# Single substitutions in a minibinder against an alphaproteobacterial toxin

## The starting design and its interface

The starting design was a helical minibinder of 73 residues, modelled against a toxin from Alphaproteobacteria. The target sequence may represent only one domain of that protein.

Target sequence: MRLRLSREAAHDIDEIARYTEQRWGKAARQRYLGQIKERLKALLENPELGPVREDIRPGTRSLTAGRHVVFYRLASDAVEIIRILHHAMDVQRRIEPAEEEEKS

Starting design: MDEELLNANYDEMTQAQLREVFDAGADLAVRAGLSEEEVAEFMEELYDAFNSGDRARLKRLYREMYERARAAQ

Predicted structure:
Amino acid sequence: MRLRLSREAAHDIDEIARYTEQRWGKAARQRYLGQIKERLKALLENPELGPVREDIRPGTRSLTAGRHVVFYRLASDAVEIIRILHHAMDVQRRIEPAEEEEKS
Amino acid sequence: MDEELLNANYDEMTQAQLREVFDAGADLAVRAGLSEEEVAEFMEELYDAFNSGDRARLKRLYREMYERARAAQ
């Protein structure tokens, strides 16, 4: 089982790094990103660690990582990281494309 | 308000509200004049409290930093 980041999740991590450094400094960025990495490694050891979030999408799970939430799903050979977001409200807009298409 | 987070019932907070406490606590550390390393260390304490589900510790950490920020301001 391996860890697979979506493009969006990789961008989320980059935004977290920039925002954390700007707001709280380089040391905070380094330690906070390290903590996120450790949380993602825990998913490799226990892929079902996060509860199922059917209220967002079938098969999607969430895992708290500090002030962010990791949204992921399980594939046969990987833990797929979908997004890493600060608020649950952002998740509704970003994970539900059918609603976004309807609203746009 | 920062004071609303001092007096809130942390056992009734949603996860979103607890994340707001985290962010506000880290902001308080900056306003209290802590060095970058000290802010990072405090954020690790917040992280540990949040991930372990220790809401009482999160509340104490927030209150302690709130008082330091007030004293520094």
């Amino acid at each position: 089982m391996r860890l697979r980041l979506s493009r969006e999740a990789a961008h989320d991590i980059d935004e977290i790094a920039r925002y954390t450094e700007q707001r709280w400094g380089k040391a905070a960025r380094q330690r906070y990103l390290g903590q996120i990495k450790e949380r993602l490694k825990a998913l490799l050891e226990n892929p079902e660690l996060g509860p199922v979030r059917e209220d967002i999408r079938p098969g999607t799970r969430s895992l708290t990582a500090g002030r962010h939430v990791v949204f992921y799903r399980l594939a046969s050979d990987a833990v797929e990281i979908i997004r890493i977001l600060h608020h649950a409200m952002d998740v509704q807009r970003r994970i539900e494309p059918a609603e976004e298409e309807e609203k746009s | 308000m920062d004071e609303e987070l001092l007096n809130a019932n942390y056992d009734e907070m949603t996860q979103a509200q607890l994340r707001e406490v985290f962010d506000a606590g880290a902001d308080l550390a900056v306003r209290a004049g802590l060095s970058e390393e000290e802010v990072a260390e405090f954020m690790e304490e917040l992280y540990d409290a949040f991930n372990s589900g220790d809401r009482a510790r999160l509340k104490r950490l927030y209150r302690e930093m709130y008082e330091r920020a007030r004293a520094a301001q």

Every structure and effect on binding described here was computed rather than measured, and is best read as a plausible estimate.

The binder met the target with its second and third helices. On helix 2, R19 and F22 lay against target R67, a loop residue, while binder D23 formed a salt bridge with that arginine and a hydrogen bond to target H86. Binder A26, V30, V39 and M43 gathered around target W24, which sat in a helix. Binder D27 hydrogen-bonded to the same tryptophan and paired with target R23.

Along helix 3, binder E36 touched target G25, binder A40 rested on target A27, A28 and R31, and binder M43 also reached target A28. Binder E37 and E44 formed salt bridges with target R31, and binder Y47 lay across target Q35 and G66.

In each round, a script made one substitution in the working design, meaning the highest-ranked sequence up to that point, and the variant was compared with it.

## Acidic residues facing target R31 and R23

Round 1 tested E44->N, and the variant ranked lower than the starting design. The glutamate on binder helix 3 had lain against target R31 and formed a salt bridge with it. With asparagine, the binder could not be placed reliably on the target, so no new contacts could be assigned. Asparagine can form hydrogen bonds but carries no charge, which suggested that losing the ion pair was costly. E44 was retained.

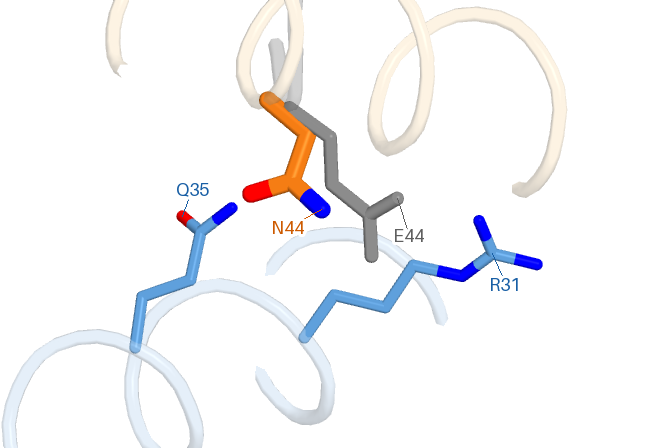
Binder substitution E44->N is laid onto the earlier design's pose, with the old side chain in gray, the new one in orange, and target R31 and Q35 in blue. Here and below, any dashes link polar atoms that lie close in one sampled model; the description keeps to bonds found in a majority of the models.

In round 2, the E44->D variant was predicted to bind better. Aspartate preserved the packing and salt bridge with target R31 and added a hydrogen bond to target Q35. Elsewhere, binder R19 gained a hydrogen bond to the backbone of target R67, and binder V39 eased away from target W24. Aspartate and asparagine are close in size, so their opposite outcomes pointed to a need for negative charge, with the shorter acid apparently better placed than glutamate. D44 entered the working design.

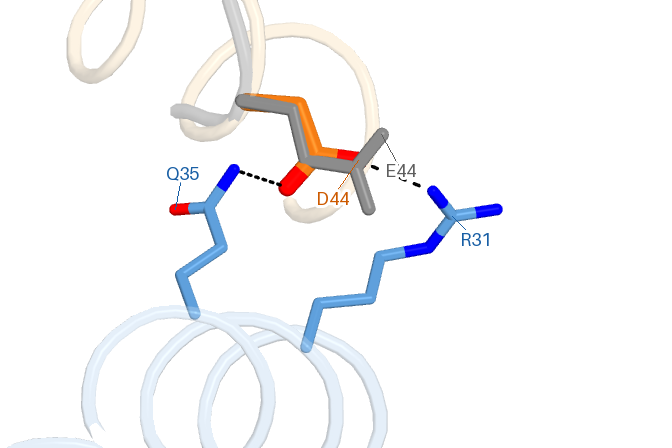
Binder substitution E44->D is shown with target R31 and Q35.

D27->R, in round 3, ranked far lower. The aspartate on binder helix 2 had linked neighbouring target residues, through a salt bridge to R23 and a hydrogen bond to W24. The arginine variant gave no dependable model of the complex. A long, positively charged side chain would probably be repelled by target R23, and it could not accept a hydrogen bond from the tryptophan ring. The substitution was discarded.

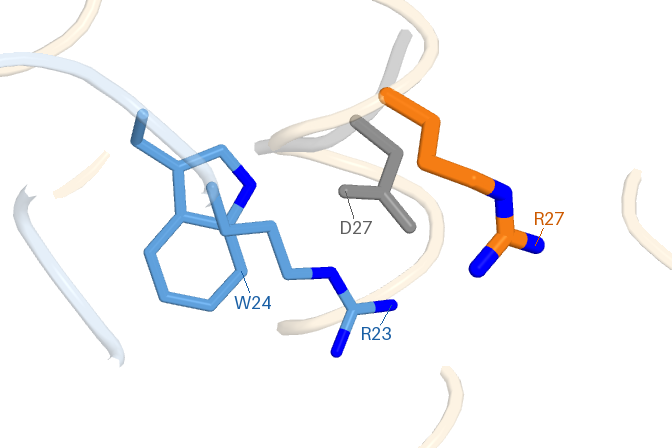
Binder substitution D27->R is superimposed on the earlier design's pose beside target R23 and W24.

## The target loops around G66, R67 and H87

Round 4 introduced R19->S, and the design was predicted to bind far better. The arginine on binder helix 2 had leaned on target R67 and hydrogen-bonded to its backbone. Serine gave up that bond but stayed against target R67 and also reached target H87, as binder Q15 and F50 now did. Removing a bulky cation from beside a target arginine plausibly relieved crowding and repulsion, letting the histidine's loop settle against the binder. S19 was carried forward with D44.

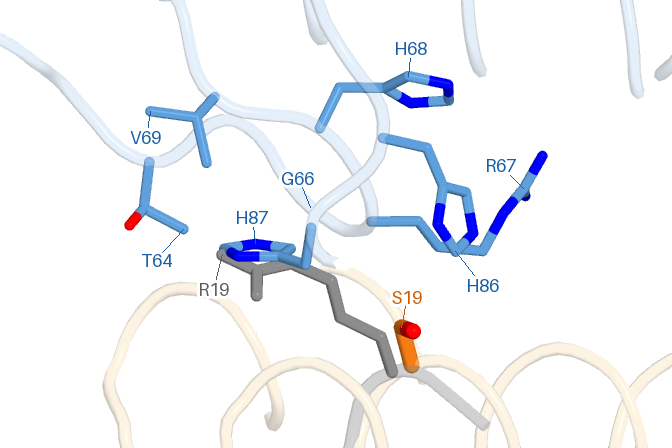
Binder substitution R19->S is shown among target residues including G66, R67, H86 and H87.

With Y47->V in round 5, the ranking was essentially unchanged. In the working design, this helix 3 tyrosine covered target Y32, Q35, A65 and G66 and hydrogen-bonded to the backbone of target Q35. Valine lost the bond and the contact with target A65 but kept the rest. A smaller nonpolar side chain therefore seemed adequate in this space between a target helix and loop. As it offered no clear advantage, Y47 stayed.

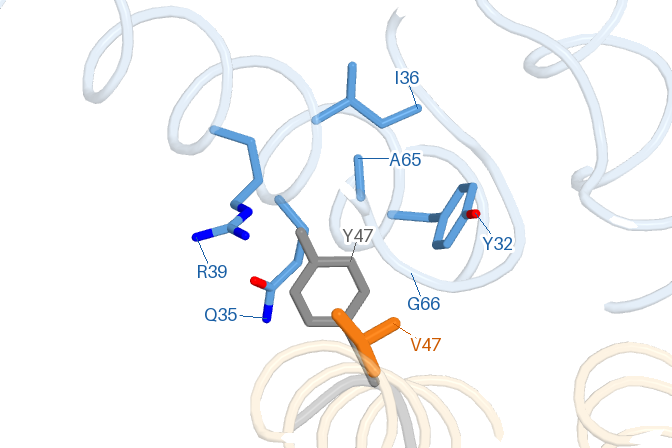
Binder substitution Y47->V is shown with target Y32, Q35, I36, R39, A65 and G66.

The S19->N variant of round 6 ranked lower. Like serine, asparagine touched target R67 and H87, and it restored the hydrogen bond to the backbone of target R67. Binder F22 also gained contact with target Y32. These additions did not explain the decline, although serine's lead over both asparagine and arginine suggested that small size mattered more here than the backbone bond. The working design kept S19.

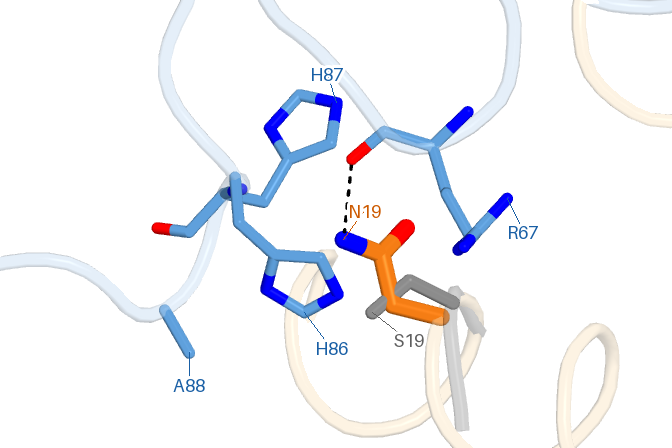
Binder substitution S19->N appears beside target R67, H86, H87 and A88.

## The helical surface from target R23 to R31

Round 7 tested D27->A, which was predicted to bind far worse. Alanine removed the carboxylate that had engaged target R23 and W24, and the binder's position became uncertain. Because alanine is small, neutral and comfortable in a helix, crowding and repulsion were unlikely causes. The result implied that the aspartate's own interactions were important, and D27 was kept.

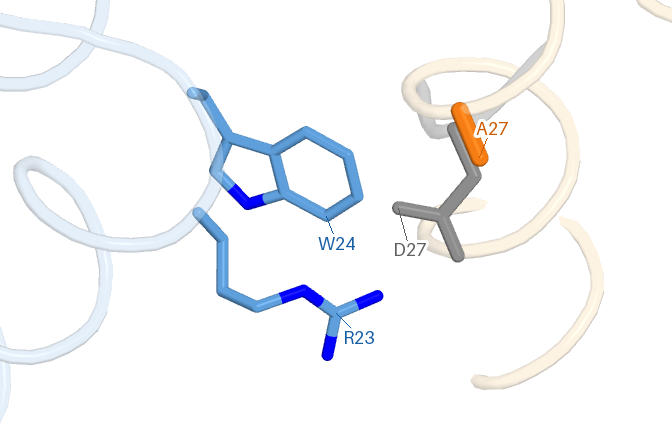
Binder substitution D27->A is shown with target R23 and W24.

In round 8, A40->S ranked far lower. On binder helix 3, serine sat against target A27, A28 and R31 just as alanine had. The losses appeared farther along that helix, where binder F50 left target T64 and binder N51 lost its hydrogen bond to the backbone of target G66. One possibility was that a hydroxyl fitted poorly against the target alanines and shifted the helix enough to disturb its far end. The substitution was not adopted.

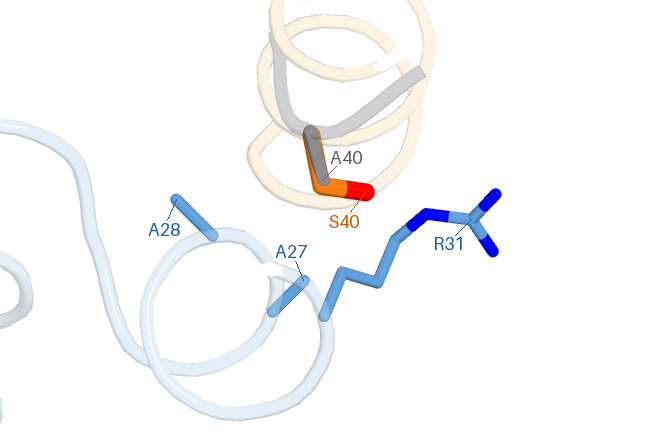
Binder substitution A40->S is drawn with target A27, A28 and R31.

E41->D, in round 9, left predicted binding about the same. The glutamate on binder helix 3 had only grazed target R31, whereas aspartate formed a salt bridge with it. That arginine was already paired with binder D44, so a further acidic partner may have had little to add, especially as surface ion pairs compete with water. E41 remained in the working design.

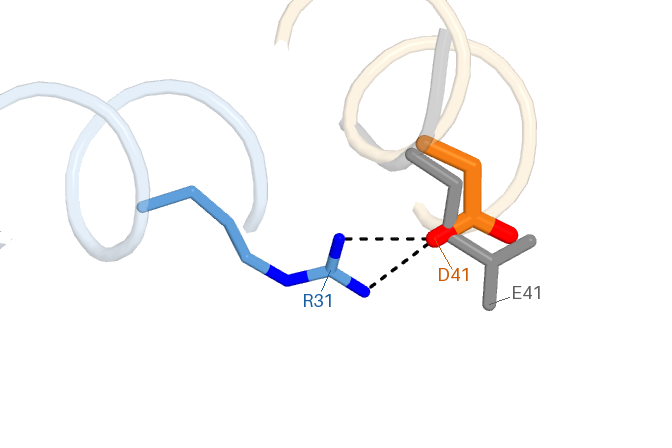
Binder substitution E41->D is shown next to target R31.

Round 10 made the substitution V39->L, and the variant was predicted to bind far worse. Valine on binder helix 3 had been at the margin of target W24, and the longer leucine made fuller contact with it. Binder F22 also gained target Y32, but binder A40 lost target A28 and binder S19 lost target H87. The added bulk may have acted as a wedge, improving one local contact while tilting the binder away from others. V39 was retained.

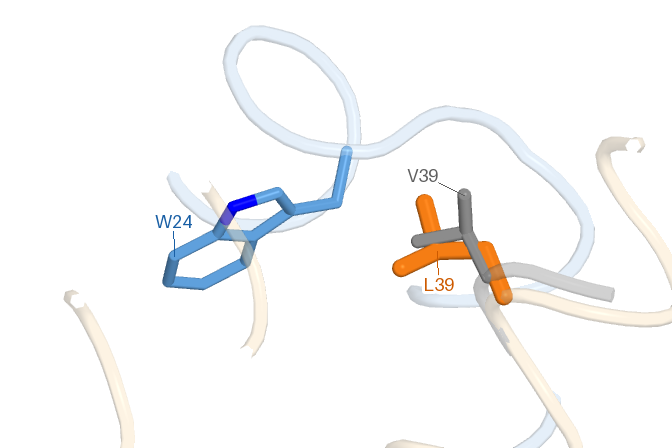
Binder substitution V39->L is shown next to target W24.

The D27->S variant of round 11 ranked far lower. Where aspartate had held target R23 and W24, serine yielded no trustworthy arrangement of the chains. Its hydroxyl can form hydrogen bonds, but it has less reach than a carboxylate and cannot form a salt bridge. Together with the arginine and alanine results, this suggested that the site needed an acid and that polarity alone was insufficient. D27 again stayed.

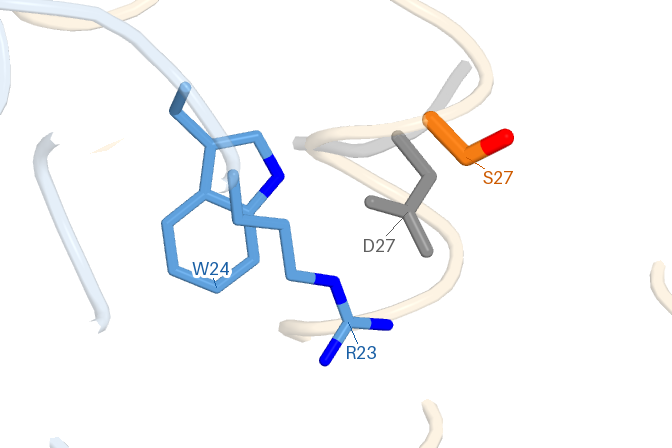
Binder substitution D27->S is laid onto the earlier design's pose with target R23 and W24.

## Along the interface from target W24 to Q35 and G66

In round 12, the design carrying Y47->K was predicted to bind far worse. Tyrosine had spanned target Y32, Q35, A65 and G66, whereas the lysine variant could not be positioned with confidence. Since valine had been tolerated, loss of the ring or its hydroxyl was an unlikely explanation. More probably, a positive charge was unwelcome in a sheltered site near target R39. The working design kept Y47.

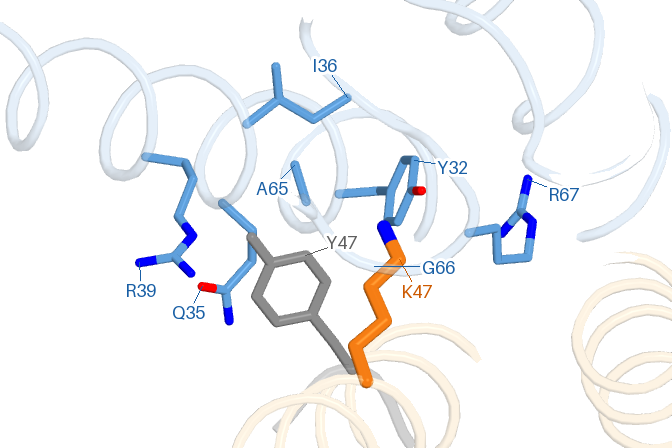
Binder substitution Y47->K is overlaid on the earlier design's pose among target residues including Y32, Q35, R39 and G66.

Round 13 tested A26->E, which ranked far lower. The alanine on binder helix 2 had set its methyl group against target W24, and with glutamate the modelled complex was too uncertain to interpret. Although target R23 was nearby as a possible partner, a long charged side chain probably lacked both room and water beside the tryptophan ring. A26 was retained.

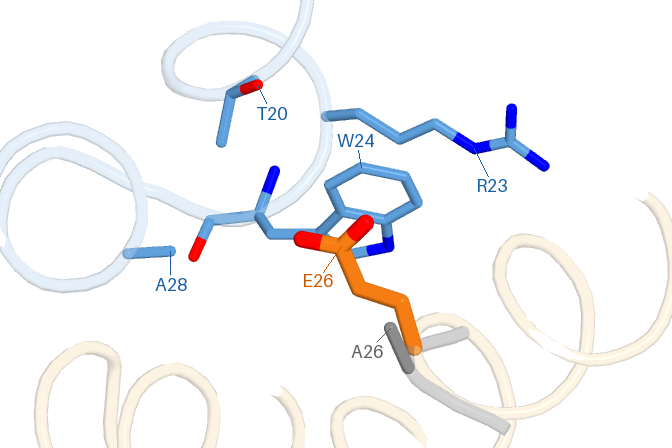
Binder substitution A26->E is placed on the earlier design's pose with target T20, R23, W24 and A28.

F50->M, in round 14, ranked higher. The phenylalanine on binder helix 3 had touched target T64, G66 and H87. Methionine kept only the contact with target G66, while the adjacent binder residue N51 came to rest against target R39. A flexible side chain may have let this end of the helix sit more comfortably, but the contacts alone did not account for the gain. M50 joined S19 and D44 in the working design.

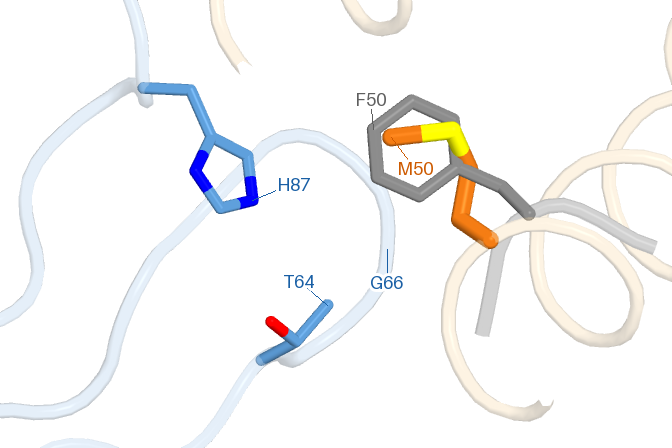
Binder substitution F50->M is shown with target T64, G66 and H87.

Round 15 introduced Y47->F, and the variant ranked about level with the working design. Without the hydroxyl, the hydrogen bond to the backbone of target Q35 disappeared, but the ring kept its packing partners and added target I36 and R39. Binder E41 also gained a salt bridge with target R31, and binder D48 a hydrogen bond to target Q35. As with valine, nonpolar packing appeared sufficient, and the extra contacts brought no net benefit. Y47 was left in place.

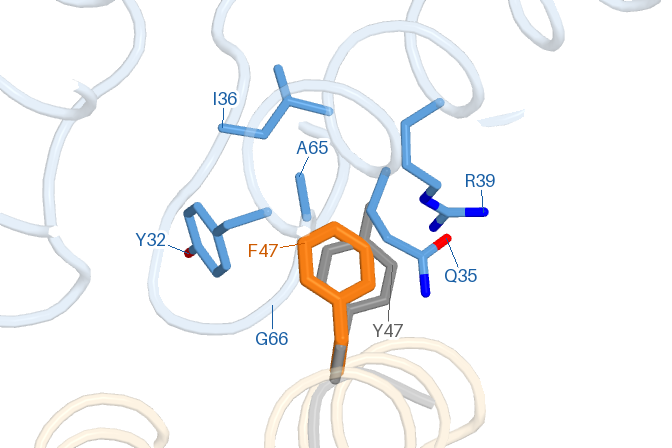
Binder substitution Y47->F is drawn with target Y32, Q35, I36, R39, A65 and G66.

With D44->P in round 16, the design was predicted to bind far worse. Aspartate had supplied a salt bridge to target R31 and a hydrogen bond to target Q35, and no reliable binding mode emerged for the proline variant. Proline can supply neither interaction, and because it lacks a backbone amide hydrogen it may also have distorted binder helix 3. D44 was kept.

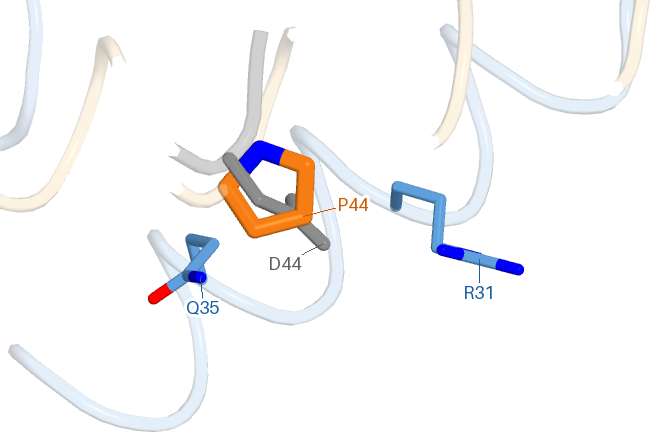
Binder substitution D44->P is superimposed on the earlier design's pose beside target R31 and Q35.

## The interface as a whole

The highest-ranked design carried R19->S + E44->D + F50->M. It was predicted to bind far better than the starting design, and its interface was modelled with confidence.

Final design: MDEELLNANYDEMTQAQLSEVFDAGADLAVRAGLSEEEVAEFMDELYDAMNSGDRARLKRLYREMYERARAAQ

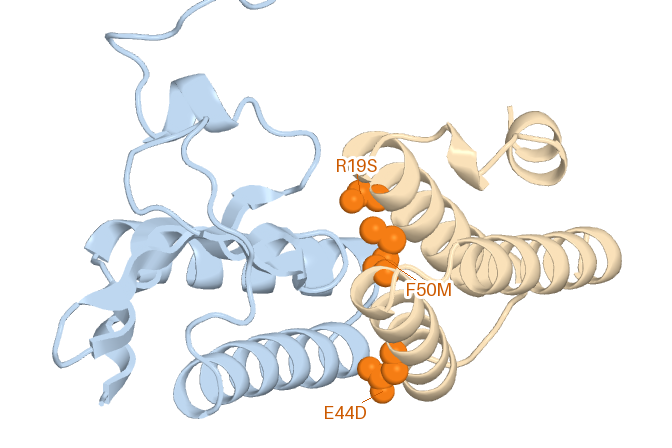
The whole final complex is shown with the target in pale blue, the binder in pale orange, and the side chains that differ from the start as orange spheres.

The predictions favored acids placed against the target's arginines. Binder D27, facing target R23 and W24, tolerated none of the replacements tried, and aspartate was the preferred residue at binder position 44, facing target R31 and Q35. Binder D23 bridged target R23 and R67 in the final model, while binder F22 lay on target R67 and binder M43 on target W24 and A28, but these positions were never varied.

Where the chains came close, the predictions favored compact binder side chains: serine at 19 by target R67 and H87, alanine at 26 and valine at 39 by target W24, and alanine at 40 against target A27 and A28. Binder position 47 accepted tyrosine, phenylalanine or valine, and methionine ranked above phenylalanine at 50.

The computed outcomes argued against removing the binder's negative charge at 27 or 44, placing a charge at 26 or 47, enlarging the compact residues, or putting proline within helix 3. Added contacts alone were a poor guide to ranking, which appeared to depend more on matching each side chain's size and charge to its site.